# Redesigning a nanobody against a Bacillus PadR protein

The target is a Bacillus protein containing the C-terminal domain of a PadR transcription regulator, and the sequence used here may be just one domain of it. The binder, a nanobody, sits on a helical site that combines a hydrophobic patch with charged and polar residues.

Target sequence: MRQWLRTKDPIPETTKDEFMLKTFFISSMDKKKEAADLFAYQLLERTKKVDVLEQKLHALTEEDPSAESLHSAQFGHYLVLTRAIEKEKGYVRWLQKTLKRIDSSMI

Starting nanobody: QVQLVESGGGLVQAGGSLRLSCAASGSIANAIMTGWYRQAPGKQRELVAAIILKDYTYYADSVKGRFTLSRDNAKNTVYLQMNSLKPEDTAVYYCNVQDEETYWGQGTQVTVSS

Co-folded model of the target and the binder:
């Protein structure tokens, strides 16, 4: 356990994203409304995920106000949770911008 | 900065109706997502209904067919028409608007008695 924690080997990226695969083939959709609906649904899902994660972060910092400290037993949990929030918020921002672009081309 | 002010909450008997309003201090016509959340005592906040862009709508399964979300862009106001109310709809209802920033209202209490 402790020796594994100290290793600096590159961590492989193994996550596949079905939504990104659908996005790659977006031009194969017959109607732009179908593309807008797909992205609106994903925006909804990511928005709900951000809300859940923020409530978890709030609960963590209520239970342990020192969770941001390296000395806290909860510091690892705090780091994982704040990184997840940043990732999901970035996803939301990208979906919002893309939806506006898709929507403006539906004339 | 957009300020959101909710109104229309109150006490109602089961089977009754209420209409919630959320008045925005600025334009919401181009908001990405506009909607309502609710939080019952001791429970996590949940998304109840939302409009994404112009006309993409979402309703939670628990309210589908009973609640109707609408927006009046001329008045910068979002409405939630709540029909066939049940005791489990009892919660504080919060208006939410997402644009480049996220804005919340103060909440309005809805209490549904048996």
């Amino acid at each position: 356990m402790r020796q594994w924690l100290r290793t600096k080997d590159p961590i492989p990226e193994t996550t596949k994203d079905e939504f990104m695969l659908k996005t790659f083939f977006i031009s194969s959709m017959d109607k732009k409304k179908e593309a807008a609906d797909l992205f609106a649904y994903q925006l909804l899902e990511r928005t709900k995920k951000v809300d859940v994660l923020e409530q978890k972060l709030h609960a963590l910092t209520e239970e342990d106000p020192s969770a941001e400290s390296l000395h806290s037993a909860q510091f690892g949990h705090y780091l994982v949770l704040t990184r997840a929030i940043e990732k999901e918020k970035g996803y939301v921002r990208w979906l919002q911008k893309t939806l506006k672009r898709i929507d403006s081309s539906m004339i | 900065q957009v300020q959101l002010v909710e109104s229309g909450g109150g006490l109602v008997q089961a089977g009754g109706s209420l209409r919630l309003s959320c008045a925005a201090s600025g334009s919401i016509a181009n908001a990405i997502m506009t909607g309502w959340y609710r939080q019952a005592p001791g429970k996590q906040r949940e998304l109840v209904a939302a409009i994404i862009l112009k006309d993409y709508t979402y309703y939670a399964d628990s309210v589908k067919g009973r609640f109707t979300l609408s927006r009046d862009n001329a008045k910068n106001t979002v409405y939630l028409q709540m029909n066939s109310l049940k005791p489990e709809d009892t919660a504080v209802y919060y208006c939410n608007v997402q644009d480049e920033e996220t804005y919340w209202g103060q909440g309005t209490q809805v209490t549904v008695s048996s």

Numbering runs sequentially along each chain and follows no antibody scheme. At the start, the binder's CDR2 loop covers target Asp37, Ala40, Leu44, Leu99 and Asp103. CDR1 meets target Thr47 and shares Gln96 and Lys100 with CDR3, while the framework reaches target Asp51 and Gln55.

All structures and binding effects here come from computation, not experiment. Each round makes its substitutions in the best design so far.

## Round 1: Ile32Thr

What happens when Ile32 in CDR1 becomes threonine?

Prediction: The design ranks better, and Ile32Thr is kept. Isoleucine lies against target Gln96 and Lys100, whereas threonine touches only Gln96. A smaller, more polar side chain may suit these polar neighbours.

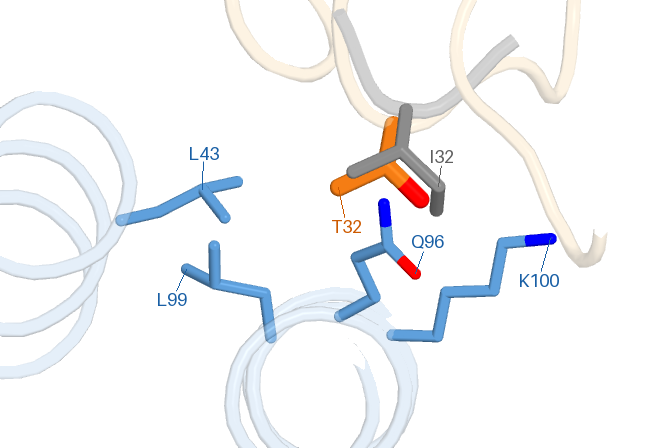
Ile32Thr, with the old side chain gray, the new one orange, and target Leu43, Gln96, Leu99 and Lys100 blue. In every panel, a dashed line is a polar contact in that particular model; the text counts only contacts that most of the models share.

## Round 2: Ile52Val and Tyr56His

How does CDR2 respond to two smaller side chains?

Prediction: Binding is reduced, and neither substitution stays. His56 keeps tyrosine's contacts with target Asp37, Ala40 and Tyr41 and adds a hydrogen bond to Asp37. Val52 keeps target Ala40 but no longer reaches Leu44, and binder Asp55 loses its salt bridge to target Lys33. These losses may outweigh the new bond, though neither substitution can be blamed alone.

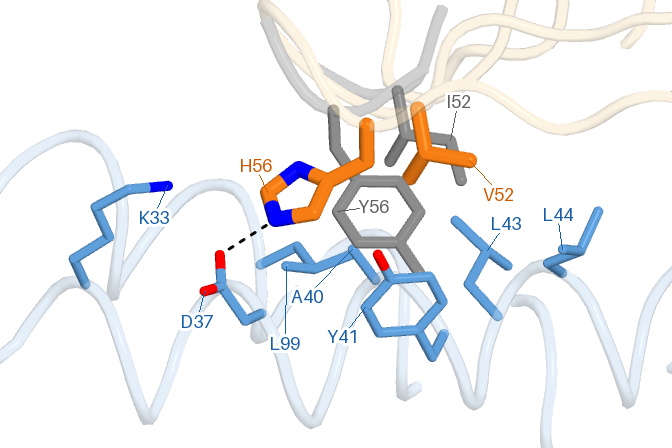
Ile52Val and Tyr56His with target Asp37, Ala40, Tyr41 and Leu44.

## Round 3: Ile52Trp

What does tryptophan do in place of Ile52?

Prediction: It ranks far worse and is dropped. Isoleucine rests on target Ala40 and Leu44, but the variant cannot be placed reliably on the target. The large indole ring may simply not fit.

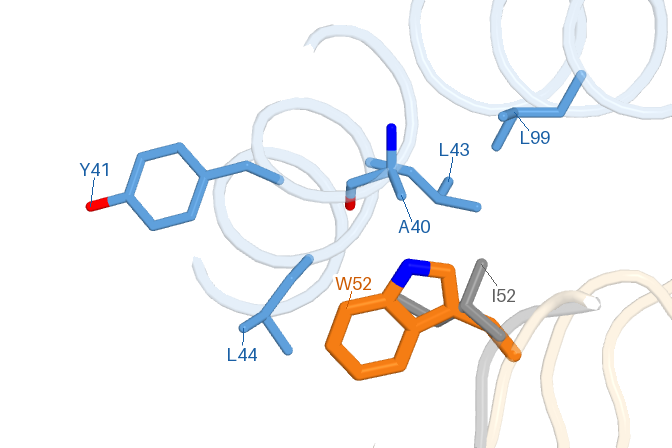
Ile52Trp with target Ala40, Tyr41, Leu43 and Leu44.

## Round 4: Asn30Gln and Lys54Arg

What follows from a longer amide in CDR1 and an arginine in CDR2?

Prediction: Binding is improved, and both are carried forward. Asn30 only grazes target Lys100, while Gln30 makes a backbone hydrogen bond to it. Lys54 hardly meets target Asp103, while Arg54 forms a salt bridge with it and lies against both Asp103 and Ile107. The hydrogen bond to target Gln96 passes from binder Gln98 to Thr32. Arginine's broad charged group suits a carboxylate, but the credit belongs to the pair.

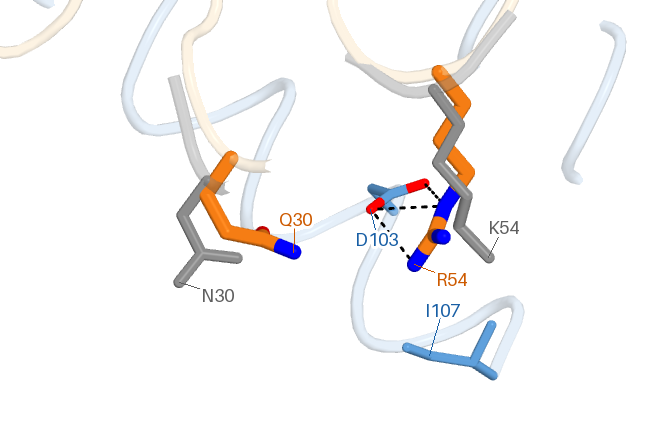
Asn30Gln and Lys54Arg with target Asp103 and Ile107.

## Round 5: Ile52Thr and Asp55Tyr

How does CDR2 fare with threonine at 52 and tyrosine at 55?

Prediction: The pair ranks worse and is set aside. Thr52 touches target Ala40 but loses Leu44. Tyr55 has no lasting contact, so it gives up aspartate's salt bridge to target Lys33, although it also removes a like charge near Asp37. The binder shifts, gaining contacts with target leucines but breaking hydrogen bonds to target Gln96 and Asp51. Either substitution could be responsible.

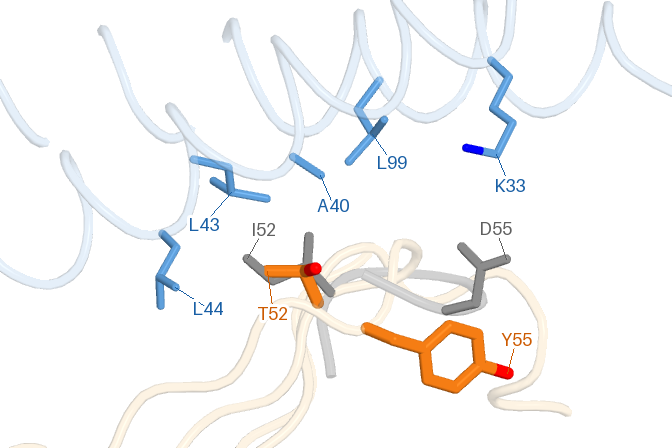
Ile52Thr and Asp55Tyr with target Lys33, Ala40 and Leu44.

## Round 6: Ile52Met

What if flexible methionine replaces Ile52?

Prediction: Binding is reduced, so isoleucine stays. Met52 adds target Leu43 to Ala40 and Leu44, and binder Arg54 trades target Ile107 for Met106. However, binder Gln30 loses its hydrogen bond and Asp55 its salt bridge. The longer chain may be accommodated at the expense of those polar links.

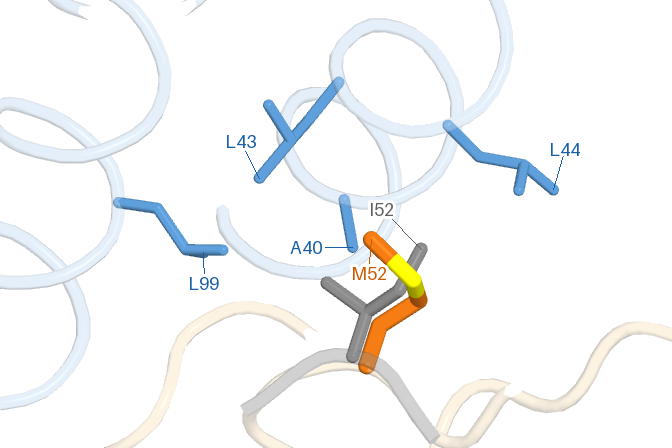
Ile52Met with target Ala40, Leu43, Leu44 and Leu99.

## Round 7: Met33Leu and Ile52Gly

What comes of pairing leucine at 33 with glycine at 52?

Prediction: This design ranks far worse and is discarded. Beforehand, Met33 touches target Thr47 and Ile52 covers target Ala40 and Leu44. Afterwards, no dependable binding arrangement emerges. Glycine plausibly leaves a gap over the hydrophobic patch, though Met33Leu may also contribute.

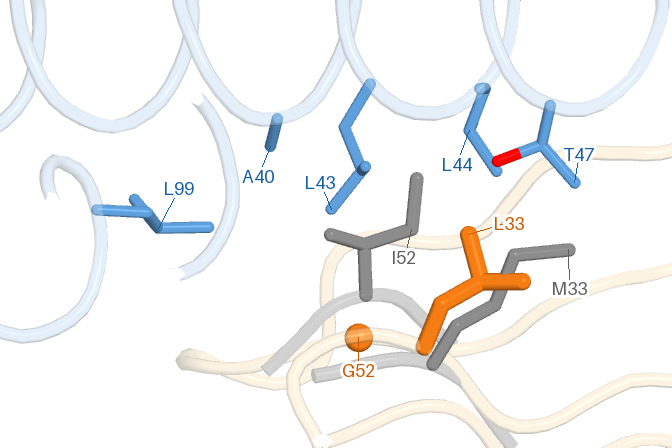
Met33Leu and Ile52Gly with target Ala40, Leu44 and Thr47.

## Round 8: Thr32Met

How does methionine compare with Thr32?

Prediction: Binding is greatly reduced, and threonine remains. Met32 reaches target Leu43 and Leu99 as well as Gln96 and Lys100, but lacks threonine's hydrogen bond to Gln96. Binder Gln30 and Tyr37 also lose hydrogen bonds. Gains elsewhere, including a salt bridge from binder Arg45 to target Asp51, do not compensate, suggesting that bulk here disturbs the fit.

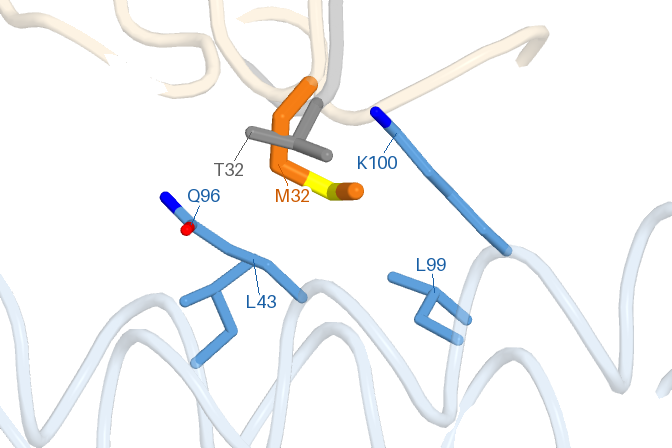
Thr32Met with target Leu43, Gln96, Leu99 and Lys100.

## Round 9: Arg54Asp

What does reversing the charge at position 54 do?

Prediction: The variant ranks far worse and is rejected. Arg54 pairs with target Asp103 and touches Ile107, whereas the aspartate version has no trustworthy placement. Repulsion between the two carboxylates is a likely reason.

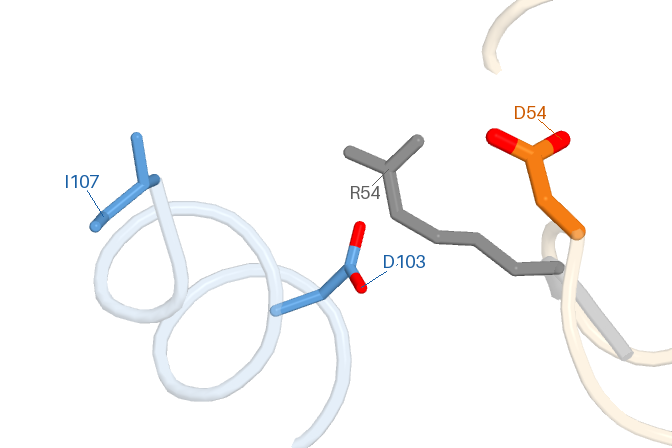
Arg54Asp with target Asp103 and Ile107.

## Round 10: Glu100Gln

What happens when binder Glu100 in CDR3 loses its charge?

Prediction: Binding is essentially unchanged, and glutamate stays. Neither side chain holds a consistent contact with the target, which probably explains the indifference.

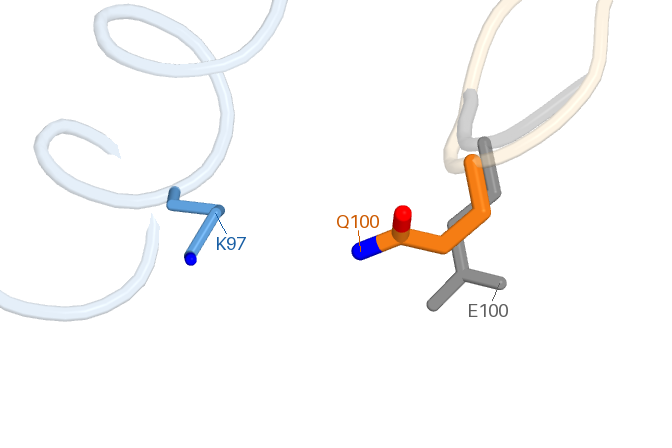
Glu100Gln with target Lys97.

## Round 11: Asp99Thr

How does threonine fare in place of binder Asp99?

Prediction: It ranks worse and is not kept. The salt bridge to target Lys100 gives way to a backbone hydrogen bond to Gln96. Other contacts rearrange too, with binder Arg45 replacing Tyr37 at target Asp51. Losing the charge that complements Lys100 is a plausible cause.

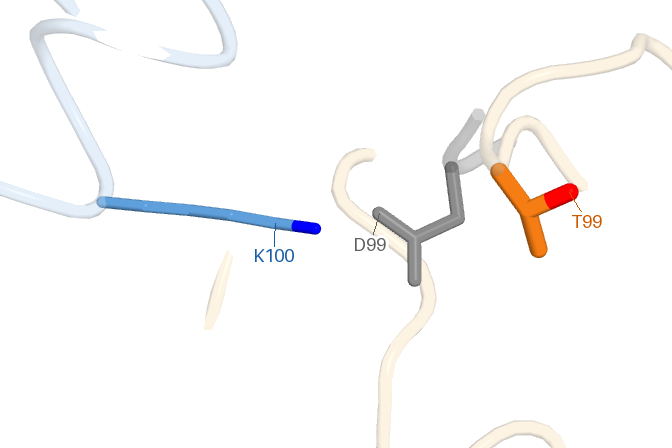
Asp99Thr with target Lys100.

## Round 12: Leu53Phe

What does an aromatic ring do at position 53 in CDR2?

Prediction: The design ranks about the same, so the substitution is not adopted. Leucine touches target Leu99, Lys100 and Asp103, and phenylalanine keeps the latter two. Binder Gln30 loses its hydrogen bond and Arg54 leaves target Ile107, apparently at little net cost.

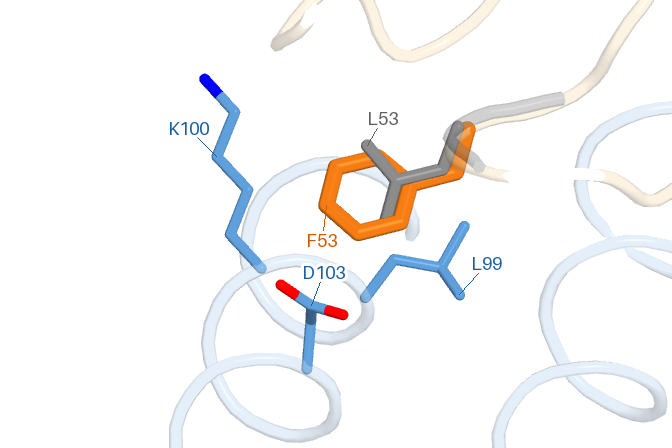
Leu53Phe with target Leu99, Lys100 and Asp103.

## Round 13: Leu53Gly

What if position 53 has no side chain?

Prediction: Binding is improved, and Leu53Gly joins the best design so far. Glycine gives up leucine's packing and only brushes target Leu99 and Asp103, but its neighbours adjust. Binder Ile52 now reaches target Leu43, and Arg54 exchanges its salt bridge with target Asp103 for hydrogen bonds involving each residue's backbone. Binder Gln30 loses its hydrogen bond. Glycine's small size and flexibility may let the loop settle in a way that leucine and phenylalanine do not.

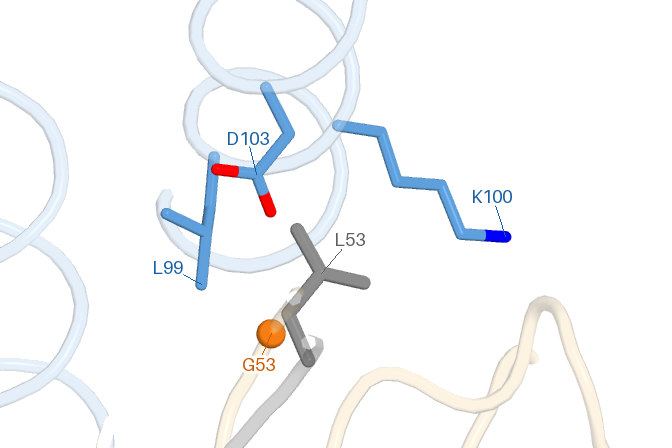
Leu53Gly with target Leu99, Lys100 and Asp103.

## Round 14: Tyr56His and Asp99Asn

How do histidine at 56 and asparagine at 99 fare together?

Prediction: They rank far worse, and both are dropped. Tyr56 spans target Asp37, Ala40 and Tyr41, while His56 retains only Ala40. Asn99 loses both the salt bridge to target Lys100 and the backbone hydrogen bond to Gln96, although binder Gln98 gains a bond to Gln96. Two parts of the interface seem to weaken at once, and their shares cannot be separated.

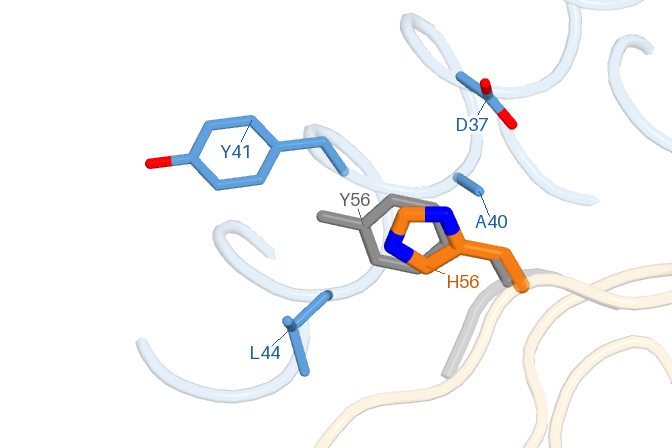
Tyr56His with target Asp37, Ala40, Tyr41 and Leu44.

## Round 15: Tyr58Met

What follows when methionine replaces Tyr58 in CDR2?

Prediction: Binding is reduced, and tyrosine is retained. Both side chains rest on target Leu44, though binder Arg54 loses its hydrogen bond to the backbone of target Asp103. A rigid ring may cover the leucine better, but the local contacts do not explain the result.

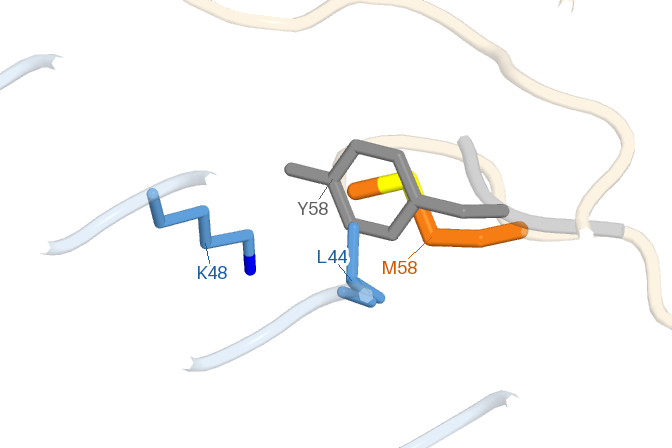
Tyr58Met with target Leu44 and Lys48.

## Round 16: Ile52Thr

What does threonine at 52 do on its own?

Prediction: Binding is greatly reduced, so Ile52 stays. Threonine keeps target Ala40 but loses Leu43 and Leu44. The binder shifts, and despite some new CDR1 contacts, its Thr32 and Tyr37 lose their hydrogen bonds to target Gln96 and Asp51. A short polar side chain seems unable to anchor the loop on this hydrophobic patch.

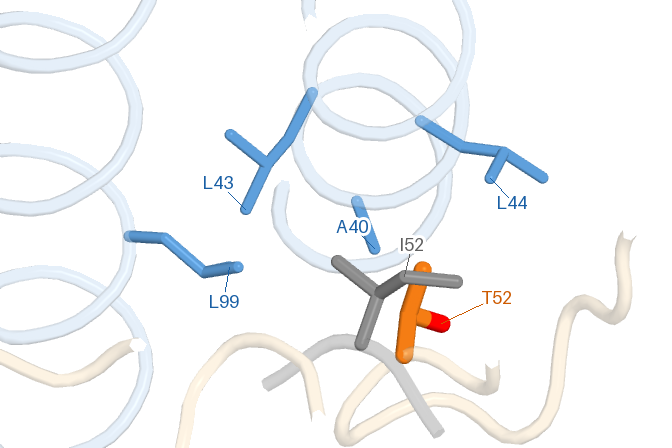
Ile52Thr with target Ala40, Leu43, Leu44 and Leu99.

## Round 17: Thr32Ser

How does serine compare with Thr32?

Prediction: The two rank about equally, and threonine stays. Serine still touches target Gln96 but loses the hydrogen bond to it and the contact with Lys100. Being small and polar may matter more here than either interaction.

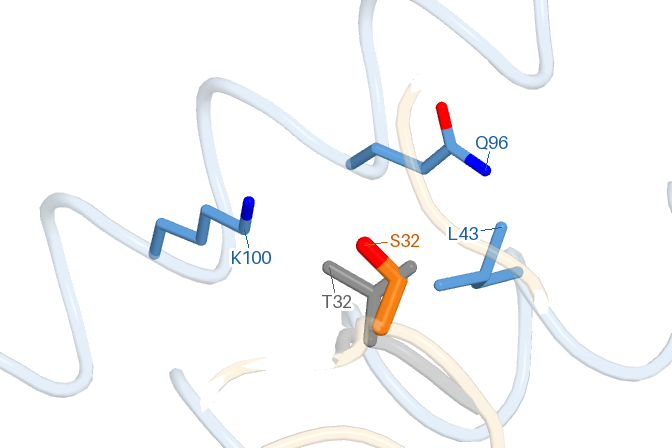
Thr32Ser with target Leu43, Gln96 and Lys100.

## Asn30Gln, Ile32Thr, Leu53Gly and Lys54Arg together

The best design overall comes from round 13 and carries these four substitutions. It ranks far better than the start, and its interface is predicted with moderate confidence.

Final nanobody: QVQLVESGGGLVQAGGSLRLSCAASGSIAQATMTGWYRQAPGKQRELVAAIIGRDYTYYADSVKGRFTLSRDNAKNTVYLQMNSLKPEDTAVYYCNVQDEETYWGQGTQVTVSS

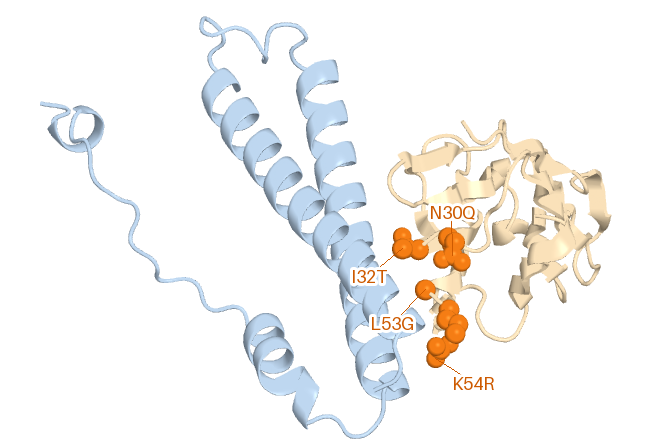
The final complex, with the target pale blue, the binder pale orange and side chains that differ from the start as orange spheres.

## What this target wants from a binder

The predictions favor isoleucine at binder position 52, over target Ala40, Leu43 and Leu44. Tryptophan, methionine and threonine each rank worse there, as do pairs containing valine or glycine. Beside it, they favor glycine at 53, arginine at 54 facing target Asp103, and tyrosine at 58 on target Leu44. Tyrosine also appears suitable at 56, though it is only replaced alongside other substitutions.

Around that core, the predictions favor a small polar residue at binder position 32, by target Gln96, and aspartate at 99, opposite target Lys100. The modelled interface also links binder Asp55 to target Lys33, binder Met33 to target Thr47, and framework Tyr37, Gln44 and Arg45 to target Asp51 and Gln55, but no round tests these individually.

The changes to avoid are resizing Ile52 or making it polar, adding bulk at 32, placing a negative charge at 54, and removing the one at 99.